Target, a DUF6504 domain-containing protein from a Microbacteriaceae bacterium (possibly one domain of it): MGRIDEAVAVLVDHEGAPTLFRWREKDYQVSSRPVRWFARAEWWAGERAHRGIGSGVLEVEMWRFLATADGSKTSFELLHNSAANSWKLLRRFE

Starting design, a 73-residue minibinder: SKEEFYKILEKVAKESKNRFAKILAQIFMNAIERGASKEELLKLLERTMGSFSKNDKQMQKLFKIIKEQIEKQ

A model of the two together, with the target as the first chain:
Amino acid sequence: MGRIDEAVAVLVDHEGAPTLFRWREKDYQVSSRPVRWFARAEWWAGERAHRGIGSGVLEVEMWRFLATADGSKTSFELLHNSAANSWKLLRRFE
Amino acid sequence: SKEEFYKILEKVAKESKNRFAKILAQIFMNAIERGASKEELLKLLERTMGSFSKNDKQMQKLFKIIKEQIEKQ
């Protein structure tokens, strides 16, 4: 199973939902209503550096949706770190 | 003015070769049409900007233009 862990540029709508993202020089148009949920980041991300300064477990916003770059639709799973306003691509399905 | 901001966005949406720039312009045009406040527009900009590389000169230039237009409101 190919786990991805790459930073991606993401455009969001007024509600904060992803609409377009760029990955490896391709632009992917979101083509379904994104599903959002929250997950704990620490157990998968290894972000223990903040514990020495009183940081707790980060909750991250997870998103899943269909998107297309070349006409075929693929499911993607993105992670949004709202504190840093950064996005990562975690999984590509099919 | 909001009219000037909207016309700048409209030009980007119609003429840019950069798909991200076109879609970003459309997002802000829609926000203006919904009556988004200055604060709402700044929040939208900050949420979007954060994921882009500082080396993406085309998008960074557009972000600066949008920020300047929002701050004139």

The site on the target spans strand residues A9 to V12, T19, L20, R22, D27, Q29, T68, N85 and W87, and loop residues V8, D13 to G16 and A69. The binder meets it mainly with helix 2, helix 3 and the loop that follows. All structures and binding effects here are computed, not measured.

## Variant 1

Is the R19->Q variant worse at binding the target than the starting design?

Prediction: No, it is about equivalent. In binder helix 2, R19 lies against target L20 and hydrogen-bonds to target Q29. The shorter, neutral glutamine rests on target D27 instead, while binder L44 gains contact with target V12. The arginine seems dispensable, but the starting design stays.

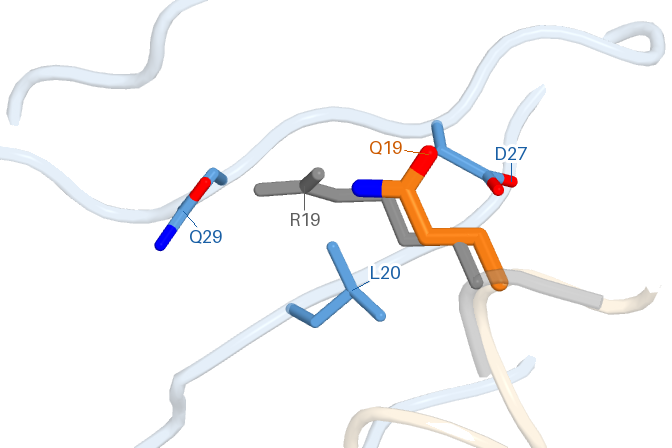
R19->Q beside target L20, D27 and Q29, with the old side chain gray, the new one orange and target residues blue. The close-ups each come from a single predicted structure, whose polar contacts are dashed; the text follows the consensus of the predictions, so the two can differ.

## Variant 2

With N30->K + A36->L, is binding to the target tightened or loosened?

Prediction: Tightened, by the look of it. Binder position 30, in helix 2, makes no lasting target contact before or after. In the binder's next loop, A36 has none either, and the longer leucine only grazes target H14. These contacts hardly explain the gain, and neither edit can be credited alone. Both are carried forward.

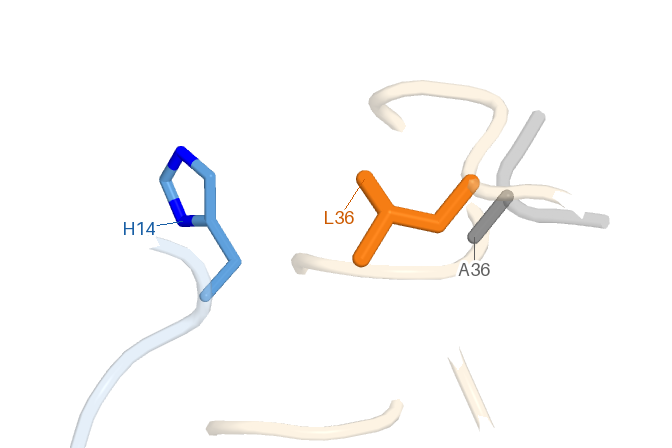
A36->L near target H14.

## Variant 3

What's the effect of T48->N on binding?

Prediction: Positive. Binder T48, in helix 3, sits against target L11. Asparagine keeps that contact and adds a hydrogen bond to the backbone of target V12. A small polar side chain plausibly suits this spot by satisfying an exposed backbone group on the strand. The edit joins the best design so far.

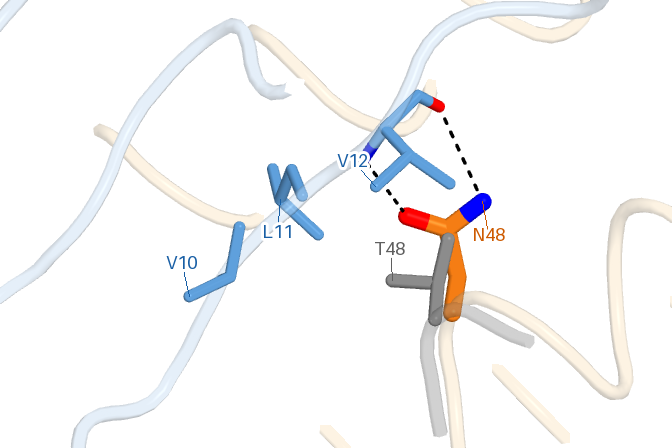
T48->N beside target V10, L11 and V12.

## Variant 4

Does L24->W + F52->M bind the target worse than the best design so far?

Prediction: Yes, much worse. In binder helix 2, tryptophan touches target L11 as L24 did. In the binder loop, F52 covers target A9 and L11, whereas methionine settles on nothing. Binder S51 loses its backbone hydrogen bond with target N85, though binder D56 gains a salt bridge to target R22. Uncovering the nonpolar patch may be costly, but so may the tryptophan's bulk. Both edits are dropped.

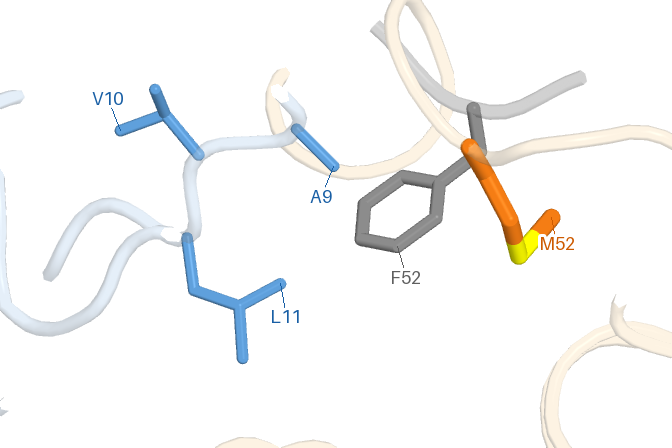
F52->M beside target A9, V10 and L11.

## Variant 5

Does I23->T tighten or loosen binding?

Prediction: Seemingly neither. Binder I23, in helix 2, lies against target L11 and L20. Threonine, also branched but smaller and more polar, reaches both, which may be why little changes. I23 stays.

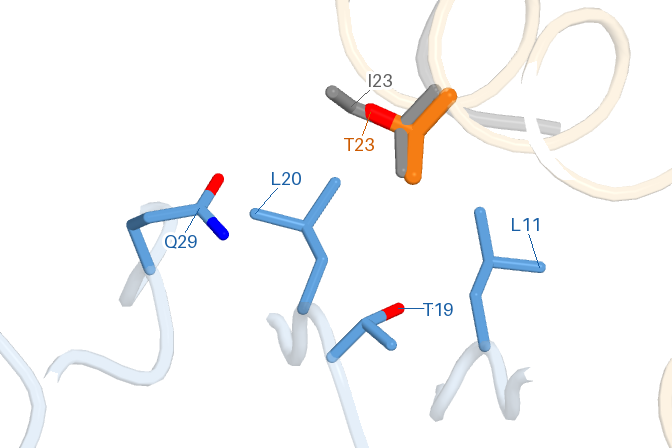
I23->T among target L11, T19, L20 and Q29.

## Variant 6

How does L44->Y + G50->I affect binding?

Prediction: Very negatively. In binder helix 3, L44 rests on target H14; tyrosine does too, and hydrogen-bonds to its backbone. Binder G50 only brushes target A84 and N85, while isoleucine presses on N85. Binder R34 gains a hydrogen bond to target H14 and binder R47 meets target V12, but the backbone bond between binder S51 and target N85 disappears. Added bulk at either position may shift the helix. Neither edit is kept.

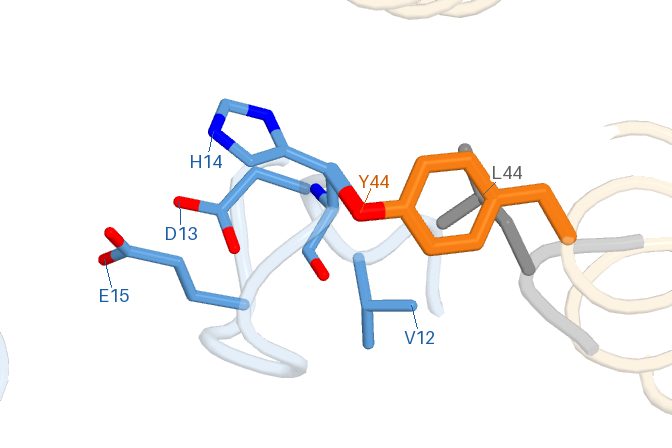
L44->Y beside target V12, D13, H14 and E15.

## Variant 7

Is the I23->H variant a worse binder than the best design so far?

Prediction: No, it is about level. Histidine keeps the isoleucine's contacts with target L11 and L20, and also touches and hydrogen-bonds to target T19, to no clear benefit. As with threonine, binder position 23 appears to tolerate polarity while it still meets both leucines. The edit is not adopted.

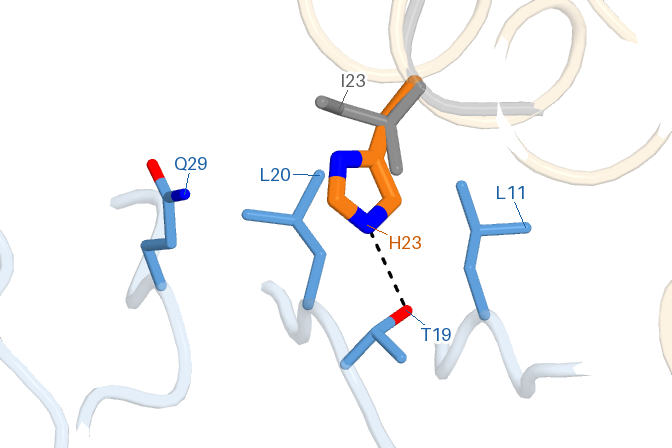
I23->H among target L11, T19, L20 and Q29.

## Variant 8

With I27->N, is binding tightened or loosened?

Prediction: Loosened, it appears. Binder I27, in helix 2, lies against target L11. Asparagine gives that up, touching target D13 and hydrogen-bonding to target T19 and the V12 backbone. Polar groups must shed water to form such bonds, so they probably fail to repay the lost hydrophobic contact. I27 stays.

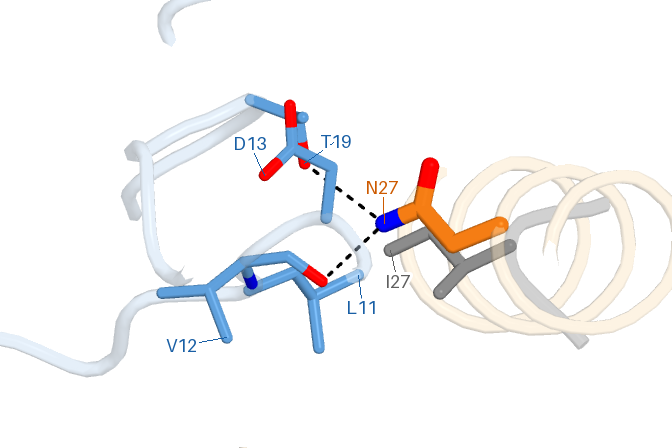
I27->N among target L11, V12, D13 and T19.

## Variant 9

What does R19->K do to binding?

Prediction: Neutral. In the best design so far, binder R19 lies along target L20 and D27. Lysine keeps the positive charge and the L20 contact, but trades D27 for contact and a hydrogen bond with target Q29. Long polar side chains seem interchangeable here, and R19 remains.

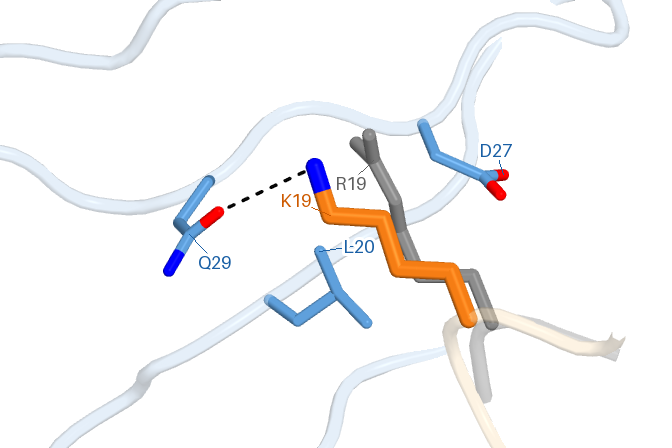
R19->K beside target L20, D27 and Q29.

## Variant 10

Is R47->Q + N48->Y worse at binding than the best design so far?

Prediction: Yes, far worse. In binder helix 3, R47 only skims target V12, H14 to G16 and N85, while N48 touches target L11 and bonds to the V12 backbone. The variant cannot be placed reliably on the target, so its contacts are unknown. Tyrosine may be too large for the asparagine's space, though losing the arginine could also matter. Both edits are discarded.

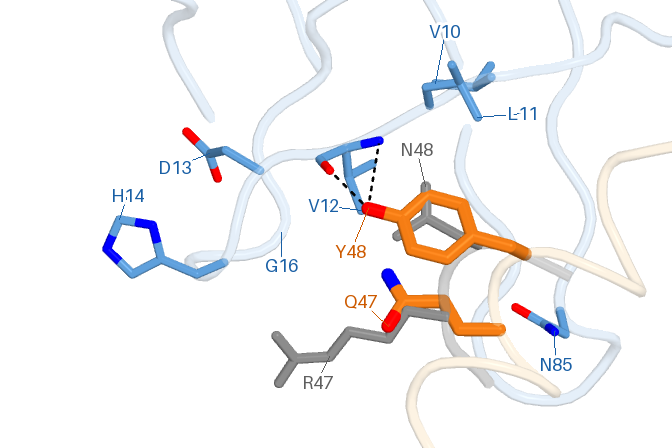
R47->Q + N48->Y near target V10 to H14, G16 and N85.

## Variant 11

Is binding tightened or loosened by E46->D?

Prediction: Apparently neither. Binder E46, in helix 3, makes only glancing contact with target N85. With the shorter, equally charged aspartate, the residue hydrogen-bonds to N85 through its own backbone, which needs no particular side chain. E46 is retained.

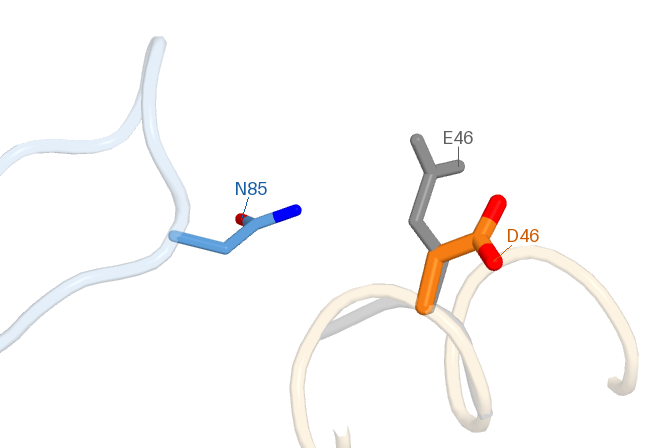
E46->D beside target N85.

## Variant 12

What's the effect of R47->N + N48->M on binding?

Prediction: Strongly negative. At binder position 47, asparagine brushes target V12, N85 and W87 but no longer reaches the H14 to G16 loop. At binder position 48, methionine lies against target L11 and V12 but cannot make the asparagine's hydrogen bond to the V12 backbone. Burying that backbone without a partner may be costly, although the edits cannot be separated. Neither is kept.

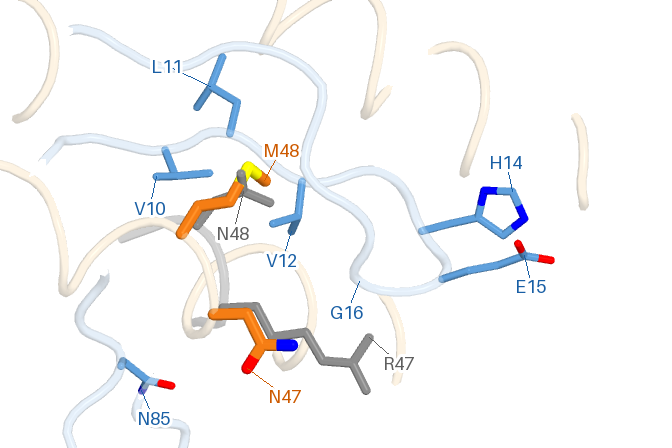
R47->N + N48->M near target V10 to V12, H14 to G16 and N85.

## Variant 13

Does the S51->I + F52->Y variant bind worse than the best design so far?

Prediction: No, about the same. In the binder loop, S51 touches target A9 and hydrogen-bonds to the backbones of target V10 and N85; isoleucine merely grazes A9. Tyrosine keeps binder F52's contact with target A9, loses L11 and bonds to the V10 backbone. It may thus take over part of the serine's role. The pair is not adopted.

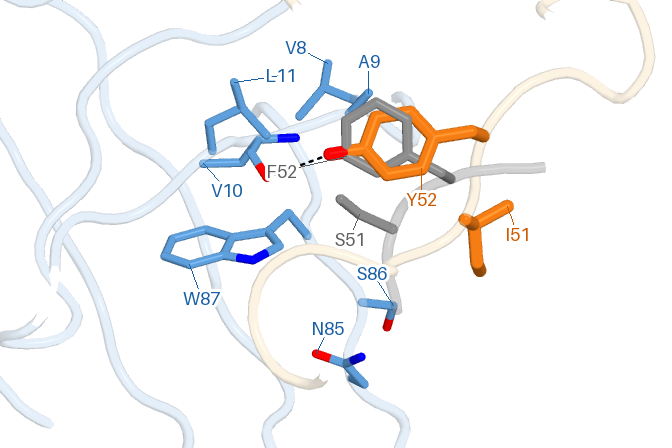
S51->I + F52->Y near target V8 to L11 and N85 to W87.

## Variant 14

With R34->K + N48->S, does binding tighten or loosen?

Prediction: It seems to loosen. In binder helix 2, lysine rests on target H14 as R34 did. At binder position 48, serine keeps both the contact with target L11 and the bond to the V12 backbone, and binder L44 gains contact with target V12. The contacts do not explain the loss, but evidently that hydrogen bond does not guarantee a good result. Both edits are dropped.

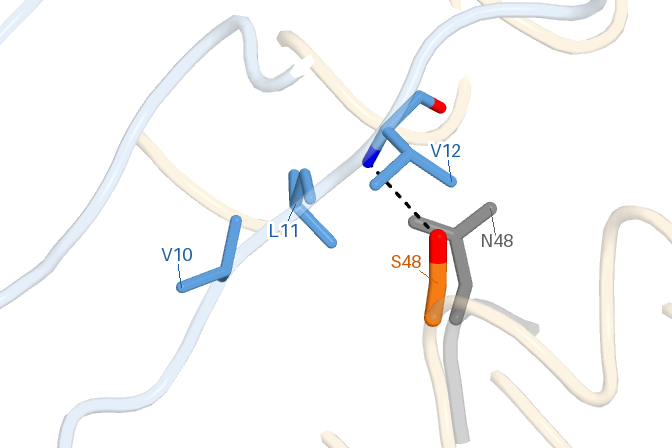
N48->S beside target V10, L11 and V12.

## Variant 15

What's the effect of L44->F?

Prediction: Negative. Binder L44 touches target H14, while phenylalanine spreads over target V12, D13 and H14, and binder R34 gains a hydrogen bond to H14. Broader contact does not help. Together with the tyrosine variant, this suggests that an aromatic ring fits poorly against this loop. L44 stays.

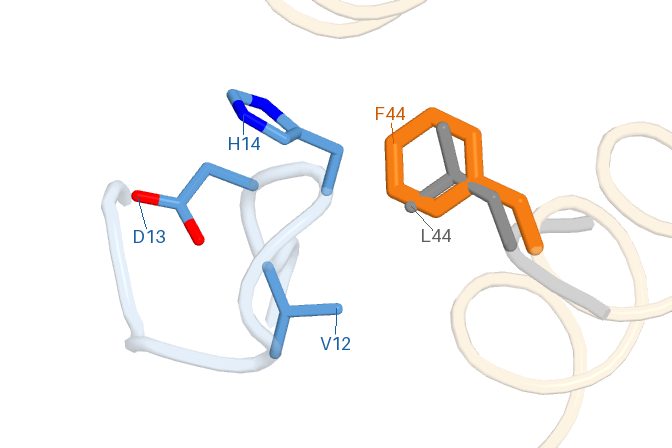
L44->F beside target V12, D13 and H14.

## Variant 16

Is R19->Q + K22->R worse at binding than the best design so far?

Prediction: No, it is comparable. At binder position 19, glutamine keeps the contact with target L20 and swaps D27 for a hydrogen bond to target Q29. Binder position 22, also in helix 2, has no persistent target contact as either lysine or arginine. Neither edit is carried forward.

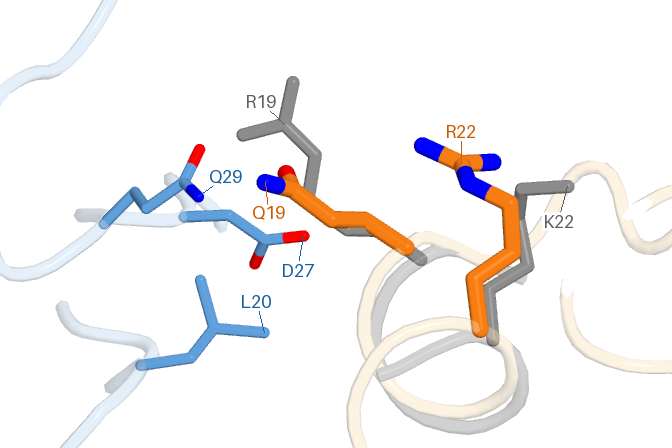
R19->Q + K22->R near target L20, D27 and Q29.

## Variant 17

With F20->R, is binding tightened or loosened?

Prediction: Tightened, it appears. Binder F20, in helix 2, touches target A9, L11, L20, F21, R22 and D27. Arginine retains L20, R22 and D27 and forms a salt bridge with D27, though it sits near the like charge of target R22. Binder R19 gains hydrogen bonds to the backbones of target D27 and A69, and binder I23 reaches target Q29.

These gains presumably outweigh the lost ring contacts. The backbone bond between binder S51 and target N85 also goes, so it appears not to be essential. The edit is kept.

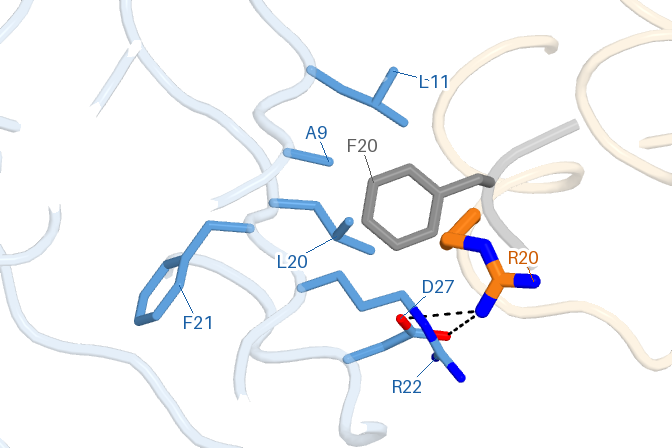
F20->R among target A9, L11, L20, F21, R22 and D27.

## Variant 18

What's the effect of L24->I on binding?

Prediction: Negative. Both side chains touch target L11, but contacts vanish elsewhere: binder R19 with target D27, binder F52 with target V10, and binder M59, in helix 4, with target L11. Isoleucine branches closer to the backbone than leucine and may disturb how the neighboring side chains fit together. L24 stays.

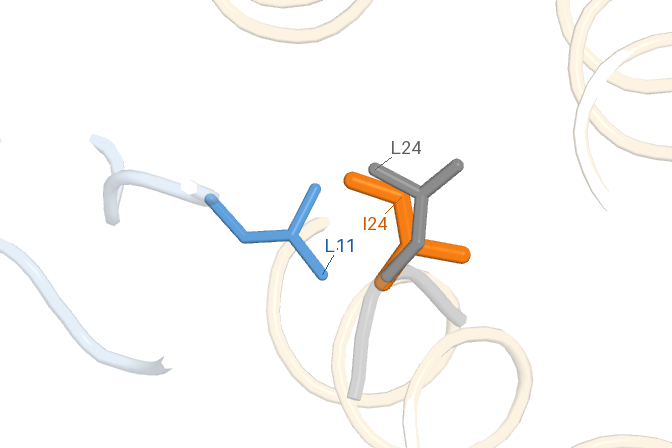
L24->I beside target L11.

## The resulting design

The best design overall carries F20->R + N30->K + A36->L + T48->N. It is predicted to bind far better than the starting design, with a confidently modelled interface.

Its sequence: SKEEFYKILEKVAKESKNRRAKILAQIFMKAIERGLSKEELLKLLERNMGSFSKNDKQMQKLFKIIKEQIEKQ

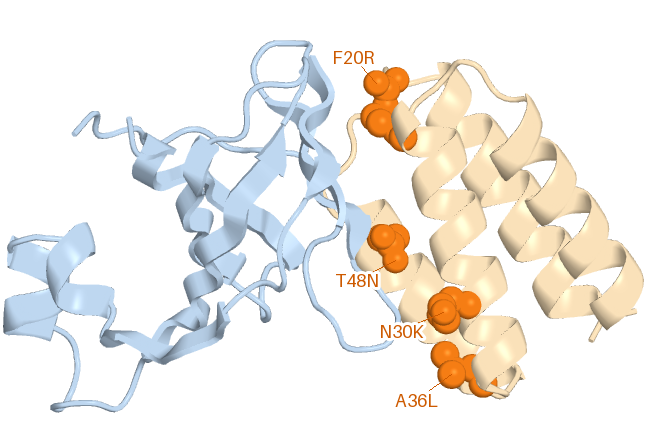
The final complex, with the target pale blue, the binder pale orange and the side chains that differ from the start as orange spheres.

## What this target wants

The predictions favor a nonpolar cover over target L11, supplied by binder I23, L24, I27, F52 and M59. Within it, they prefer leucine at 24, a hydrophobic side chain at 27 and probably an aromatic one at 52, while position 23 also accepts threonine or histidine.

Around that cover, they favor specific polar partners: binder R20 for target D27, and binder N48 for the target V12 backbone. Binder S51 bonds to the target V10 backbone, though tyrosine at 52 may stand in. Binder R34 and L44 rest on target H14. Binder position 19 accepts arginine, lysine or glutamine, and position 46 either acidic residue. Binder K30 and L36 are favored as a pair, for unclear reasons.

The predictions argue against aromatic rings at binder position 44 and against trading hydrophobic contact with target L11 for hydrogen bonds at binder position 27. They also disfavor replacing binder R47 while enlarging N48, although those edits were only tested together.